The target was a DUF4362 domain-containing protein from Bacillaceae.

Target sequence: MRRATIGLLLLLHMMSGCQQYGIKNIGVEQVVDNHNQIENLDGLNRFIDKVKKGKEAKVNFVSYGIEGQRMVERLIFNGKQINISASVDGDSLEEYMCKDIFMKVEETEKKYILSECTGSSGESDGKEILTVPNE

Starting minibinder sequence: NQLEKKKEKIKKYLFLYYFRMKNYIRANPGGLSREEVEEEIEILEEIAREMIAAVDEMEEEEQ

Folding the sequences together gives this model.
Amino acid sequence: MRRATIGLLLLLHMMSGCQQYGIKNIGVEQVVDNHNQIENLDGLNRFIDKVKKGKEAKVNFVSYGIEGQRMVERLIFNGKQINISASVDGDSLEEYMCKDIFMKVEETEKKYILSECTGSSGESDGKEILTVPNE
Amino acid sequence: NQLEKKKEKIKKYLFLYYFRMKNYIRANPGGLSREEVEEEIEILEEIAREMIAAVDEMEEEEQ
């Protein structure tokens, strides 16, 4: 049980709602965090606009890890709630649901926040999925 | 085998946690500059690498 003990503590917040699903990307907008350079951020804004209008919507948020691992968070709004599934290198690791998503503008940054989420360790006020500078 | 599959799963959760902590740190700078936030993220990256390496070594306790 060498250095894995630290990993167990870090995993505690991530184990809620763990389920397996395949991820399909065809015809879905990609918002890409390529090592702190965000491509197609407007794709997330369009997703939020559709959610506000009660319209079905999908968007993938893609990030790259420290050794080139590819993380994908797939957000699917079905007209009532948002399903979020997270995968690394195609392996689905976590799924949870939230009722809303919004963008919050602060002094130096914008935060994209999922709210009223279930399937994590208890009820959560908000999950920050992306923070970008205001410019 | 089951141990190797378990190791791979643990490593993927470590990367997922790394992404979540990175996003949290950027969202909650607590008075730190952007440069200081990026320094903390670099420390987090090193911790993640060390834990991933430790996972690869877990098998050595088999009897």

All structures and binding outcomes described here were predicted computationally rather than measured.

## Variant 1: E50→D

When E50→D was introduced, the predicted complex was about as tight as before, and the starting design remained the parent. Neither side chain at this position in the binder's second helix made lasting contact with the target, so shortening it while keeping its charge probably mattered little.

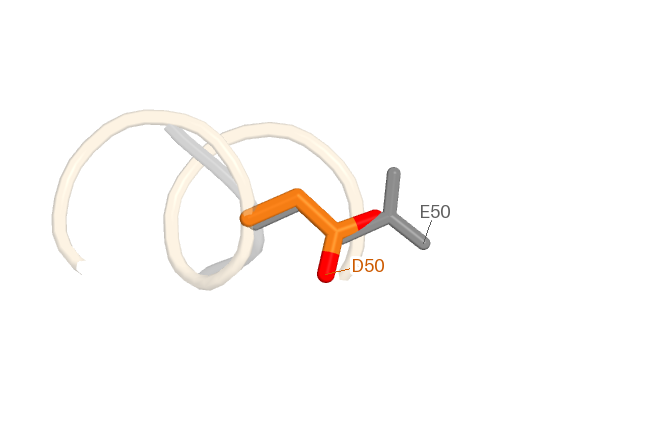
E50→D with no target residue near enough to draw; close-ups show the old side chain in gray, the new one in orange and target residues in blue. Each close-up shows one of several predicted models, with close polar atoms joined by dashes; the discussion ignores those that don't recur across predictions.

## Variant 2: R34→W

R34→W rendered the binder neither more nor less potent in the prediction and was not retained. In the second helix, arginine had rested against target P133, and the broad tryptophan ring also reached T131 and V132. Meanwhile, binder F15 lost contact with target V88, and binder Y18 with target I66, which may have offset the added surface.

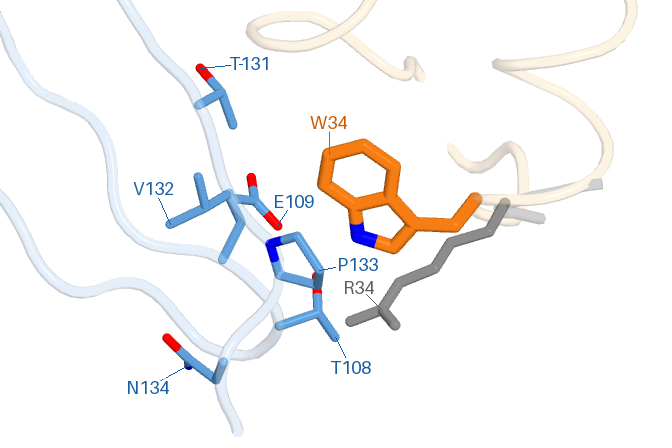
R34→W beside target T131, V132 and P133.

## Variant 3: Y13→F/K22→N

Y13→F/K22→N weakened predicted binding, and the parent was kept. Both positions lie in the first helix. Y13 had lain against target L93 and hydrogen-bonded to its backbone, while K22 only grazed target D33 and Y64. Phenylalanine lacks the hydroxyl for that bond, but the variant could not be placed reliably on the target, and neither mutation could be singled out.

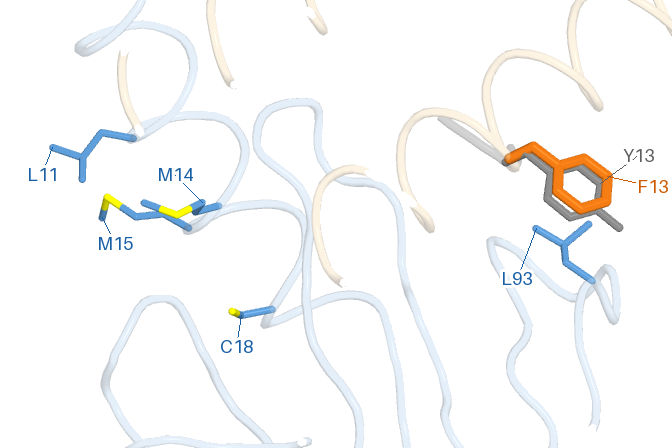
Y13→F with target L11, M14, M15, C18 and L93.

## Variant 4: F19→H/E45→D

Predicted affinity after F19→H/E45→D stood far above that of the parent, and this variant replaced it. F19, in the first helix, had covered target S63, Y64, G65 and M71. Histidine kept the M71 contact and hydrogen-bonded to S63, suggesting that a polar ring suited this partly polar strand surface. D45, in the second helix, touched target I66 as glutamate had.

Elsewhere, binder Y17 gained a hydrogen bond to target E94, binder F15 exchanged target V88 for E67, and binder R26 lost its bond to target N36. The contributions of the two mutations could not be separated.

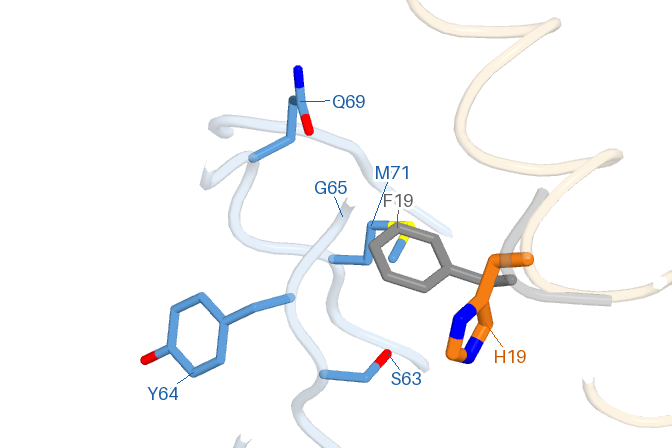
F19→H among target S63, Y64, G65, Q69 and M71.

## Variant 5: Y17→N

With Y17→N, the modelled affinity fell, so the mutation was discarded. Tyrosine had reached from the first helix to hydrogen-bond with target E94, whereas asparagine held no stable contact and the binder shifted on the target. Although asparagine can donate hydrogen bonds, it was probably too short here.

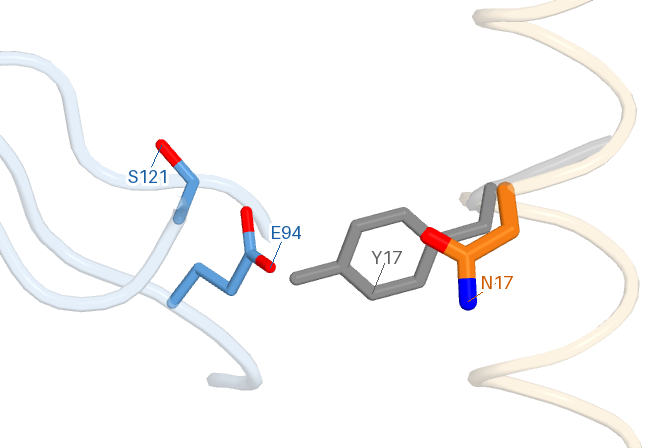
Y17→N near target E94 and S121.

## Variant 6: Y17→S

Predicted binding went down with Y17→S, leaving the parent in place. Serine kept a hydroxyl but lost the bond to target E94, again suggesting that reach mattered. Binder F15 also parted from target I66 and E67, and binder L16 moved from target A86 to M71.

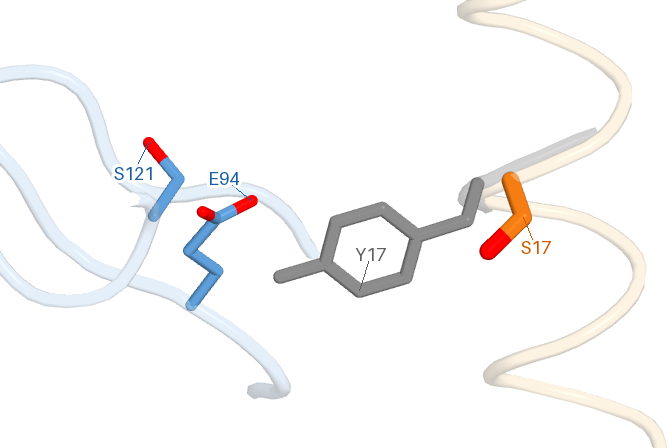
Y17→S near target E94 and S121.

## Variant 7: E38→W

When E38→W was introduced, the computed complex was far weaker, and the mutation was dropped. This second-helix glutamate had only brushed target N36. Tryptophan found no lasting partner, and binder R34 lost contact with target P133. These small changes did not explain so large an effect.

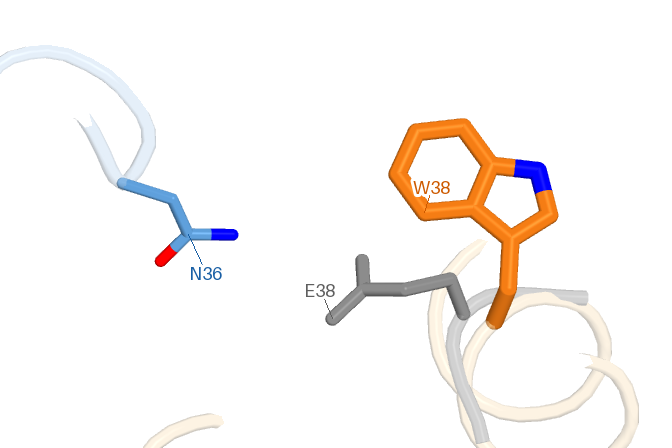
E38→W near target N36.

## Variant 8: F15→Y/Y17→H

F15→Y/Y17→H left the binder's predicted potency about the same, and the parent stood. In the first helix, Y15 kept phenylalanine's contacts with target I66, E67 and Q69 and added a hydrogen bond to Q69. H17 preserved the bond to target E94, suggesting that a ring bearing a donor could reach where asparagine and serine had not. Binder Y13 gained contact with target E94, while binder D45 left target I66.

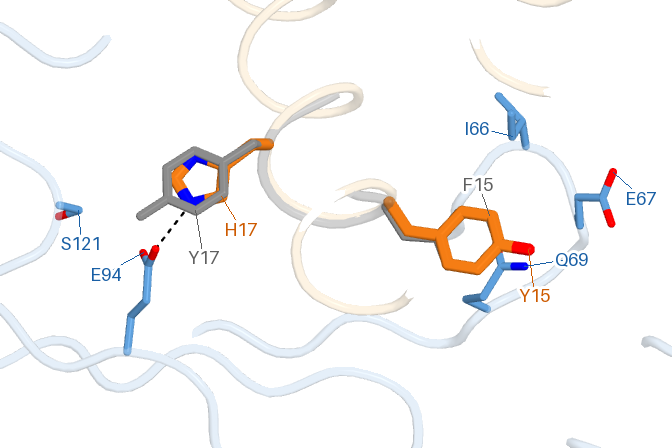
F15→Y/Y17→H with target I66, E67, Q69, E94 and S121.

## Variant 9: R49→D

R49→D weakened modelled binding and was not carried forward. Arginine, in the second helix, had lain at the fringe of target I66 and E67. Aspartate brought a negative charge close to E67, making repulsion a plausible cause. Binder F15 also traded its contact with target I66 for one with M71.

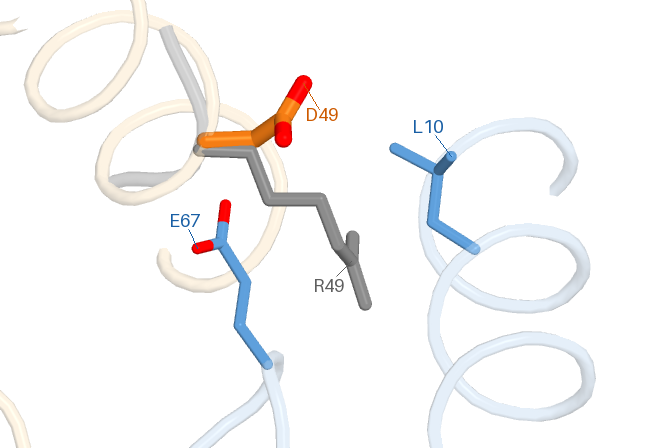
R49→D with target L10 and E67, the parent superimposed on the variant's pose.

## Variant 10: K12→R/E38→G

Predicted affinity after K12→R/E38→G lay below that of the parent, which was retained. R12, in the first helix, reproduced lysine's salt bridge to target D91 and its contacts with V88 and L93. G38 gave up a marginal contact with target N36. Binder F15 lost target I66 and E67, and binder L16 exchanged target A86 for M71. Glycine may have loosened the second helix, although its effect was not isolated.

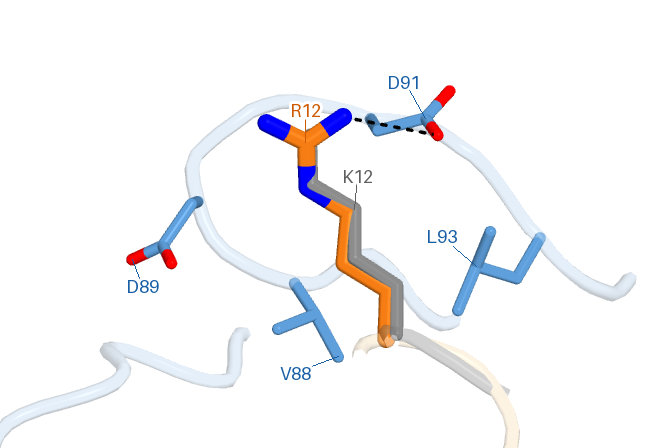
K12→R beside target V88, D89, D91 and L93.

## Variant 11: R20→H/A27→N

With R20→H/A27→N, the expected affinity fell steeply, and the pair was rejected. In the first helix, R20 had formed a salt bridge with target E94, though near the like-charged K127. A27 had nestled against target K111 and E128, its backbone hydrogen-bonded to K111. No dependable binding arrangement emerged for the variant, so a lost salt bridge and crowding at position 27 both remained possible explanations.

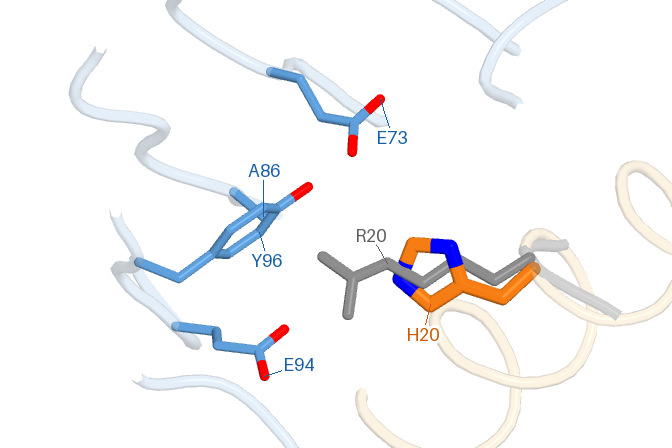
R20→H with target E73, A86, E94 and Y96, the variant superimposed on the parent's pose.

## Variant 12: N23→L/A27→R

Computed binding went down sharply with N23→L/A27→R, and the parent was unchanged. N23, in the first helix, had hydrogen-bonded to the backbone of target I129; leucine's side chain cannot do so and only skimmed that residue. R27 still touched target E128 but lost K111, including the backbone bond. Binder Y17 also lost its bond to target E94. Either mutation could have unseated this end of the helix.

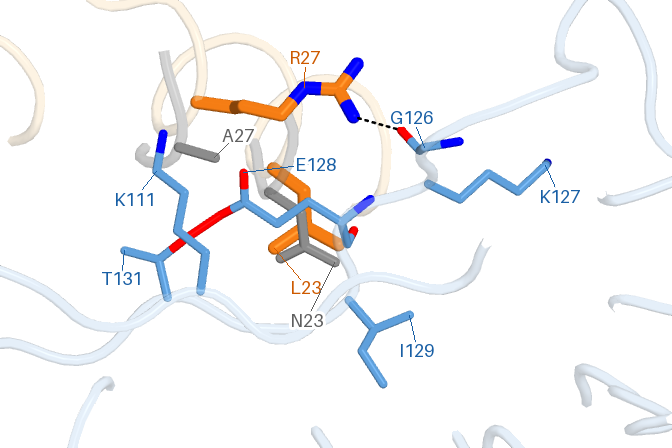
N23→L/A27→R with target K111, K127, E128, I129 and T131.

## Variant 13: R20→K/R49→M

When R20→K/R49→M was introduced, the predicted complex was much weaker, and neither mutation was kept. Like arginine, K20 formed a salt bridge with target E94 while lying near K127. M49 settled against target I66 but removed a positive charge near E67. Binder K12 lost contact with target L93, and binder R26 regained its bond to target N36. The contacts offered no clear account of so large a decline.

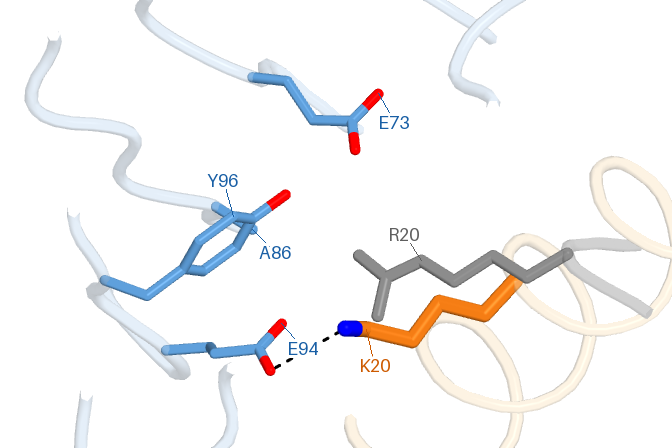
R20→K with target E73, A86, E94 and Y96.

## Variant 14: K22→R

K22→R rendered the binder less potent in the prediction and was set aside. Lysine had made glancing contact with target I66, and arginine was similarly peripheral, near D33, S63 and Y64. Binder F15 gained contact with target M71 and binder R26 bonded to target N36, so the contacts did not explain the loss.

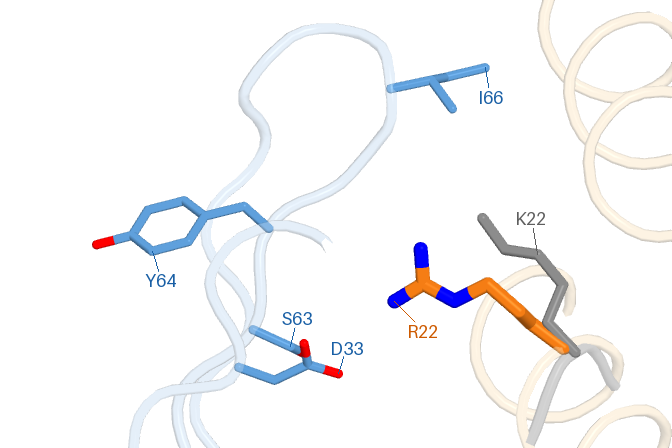
K22→R near target D33, S63, Y64 and I66.

## Variant 15: F15→T

F15→T strengthened predicted binding, and this variant became the parent. Phenylalanine had spread over target I66, E67 and Q69. The smaller threonine hydrogen-bonded to Q69 and fitted against Q69 and M71, although binder K9 lost contact with target L93. Tyrosine had also bonded to Q69, without a net gain when paired with Y17→H, so threonine's compact shape and contact with M71 may have mattered alongside its hydroxyl.

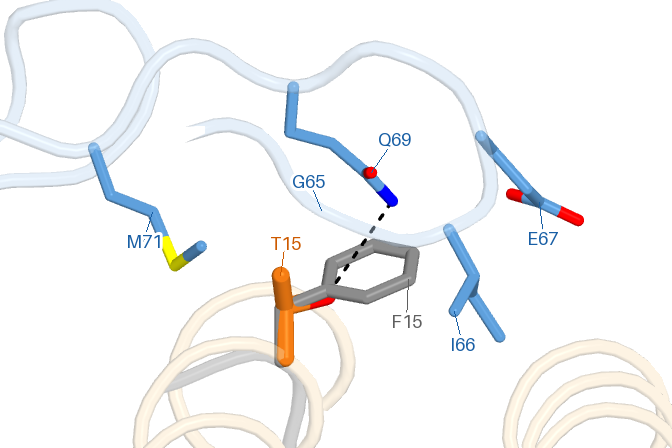
F15→T among target G65, I66, E67, Q69 and M71.

## Variant 16: Y18→V/R20→Y

Modelled affinity after Y18→V/R20→Y stood above that of the parent, and both mutations were carried forward. In the first helix, V18 gave up tyrosine's contact with target I66. Y20 replaced arginine's salt bridges to target E73 and E94 with a hydrogen bond to E94, and lay against E94 and K127. A long, neutral ring may have suited this mixed-charge patch, though neither mutation was tested alone.

Binder H19 switched its hydrogen bond from target S63 to E73. Binder Y17 gained a bond to target S121, and binder N23 pressed against target I129.

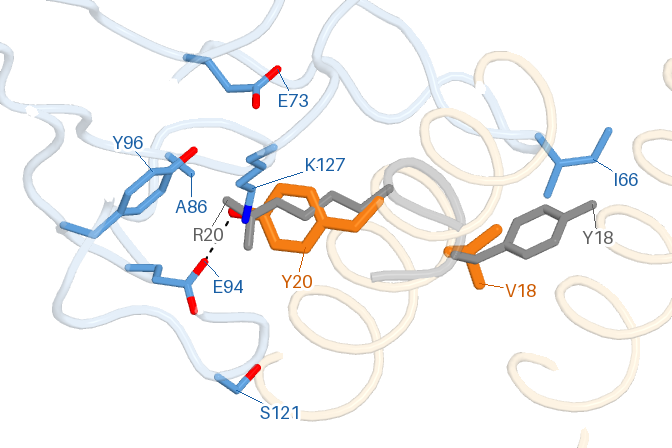
Y18→V/R20→Y with target I66, E73, E94, S121 and K127.

## Variant 17: A27→H

With A27→H, the predicted affinity fell, and alanine was retained. Histidine kept the backbone bond to target K111 and added a hydrogen bond to E128, but no longer fitted closely against K111. Binder Y17 also lost its bond to target S121. Together with the paired asparagine and arginine mutations, this suggested that the site preferred a small side chain.

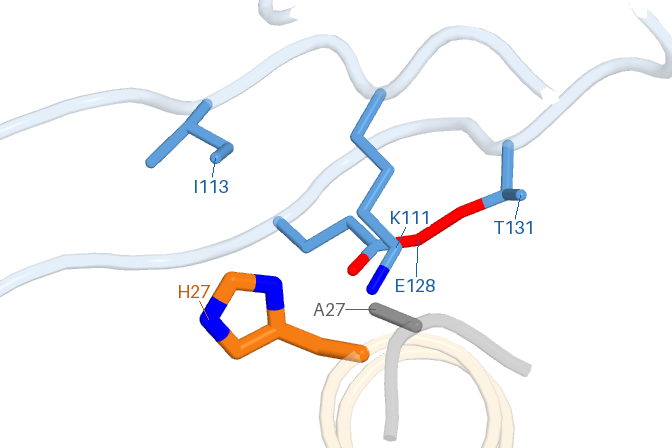
A27→H with target K111, I113, E128 and T131.

## Variant 18: L16→N/P29→T

Expected binding went down greatly with L16→N/P29→T, and the parent stood. L16, in the first helix, had sat against the hydrophobic target residues A86 and L93, while P29, in the binder's loop, scarcely reached target E109. The variant's placement was too uncertain to assign contacts. A polar amide would probably suit that hydrophobic patch poorly, but losing proline could also have altered the loop.

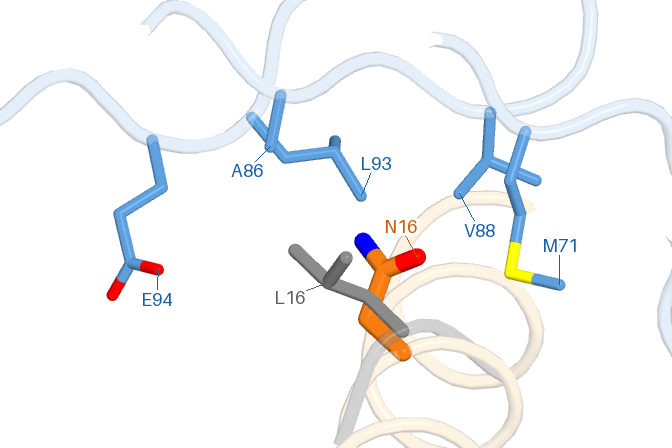
L16→N with target M71, A86, V88, L93 and E94, the variant superimposed on the parent's pose.

## Variant 19: R26→I/R49→E

When R26→I/R49→E was introduced, the modelled complex was far weaker, and the pair was discarded. In the first helix, I26 exchanged arginine's hydrogen bond to target N36 for contact with T131. E49 lost arginine's contact with target I66 and only brushed E67, from which binder I52 also parted. An acid near E67 was plausibly unfavorable, as aspartate had appeared to be, but the mutations were not separated.

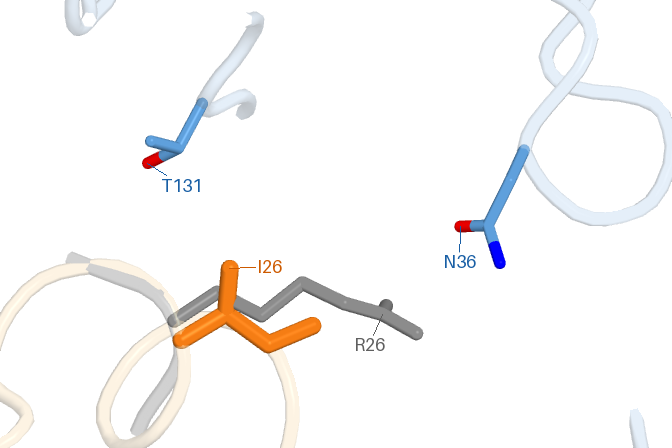
R26→I near target N36 and T131.

## The resulting design

The best design overall was variant 16, which carried F15→T/Y18→V/F19→H/R20→Y/E45→D. It was predicted to bind far better than the starting design, with a confidently modelled interface.

Final sequence: NQLEKKKEKIKKYLTLYVHYMKNYIRANPGGLSREEVEEEIEILDEIAREMIAAVDEMEEEEQ

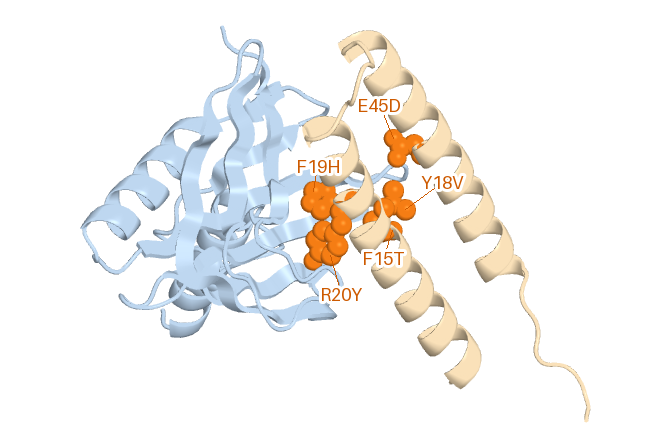
The final complex, with the target in pale blue, the binder in pale orange and side chains differing from the start as orange spheres.

The predictions favored an interface carried mainly by the binder's first helix. At one end, binder K12 supplied a positive charge for target D91, Y13 bonded to the backbone of target L93, and L16 covered hydrophobic target A86 and L93. In the middle, the favored side chains combined close fit with hydrogen bonding: a compact threonine at 15 for target Q69 and M71, histidine at 19 for M71 and E73, and donor-bearing rings at 17 and 20 for E94. At the other end, binder N23 met target I129, R26 bonded to target N36, and a small A27 fitted against target K111 and E128. The second helix added support, with binder R34 at target E109 and P133, and binder D45, R49 and I52 along target I66 and E67.

The predictions disfavored short side chains at binder position 17, larger ones at 27, acids at 49, and replacement of K22 or E38. Polar substitution at 16 also looked risky, though it was tested only in a pair. Extra contacts alone did not reliably raise predicted affinity.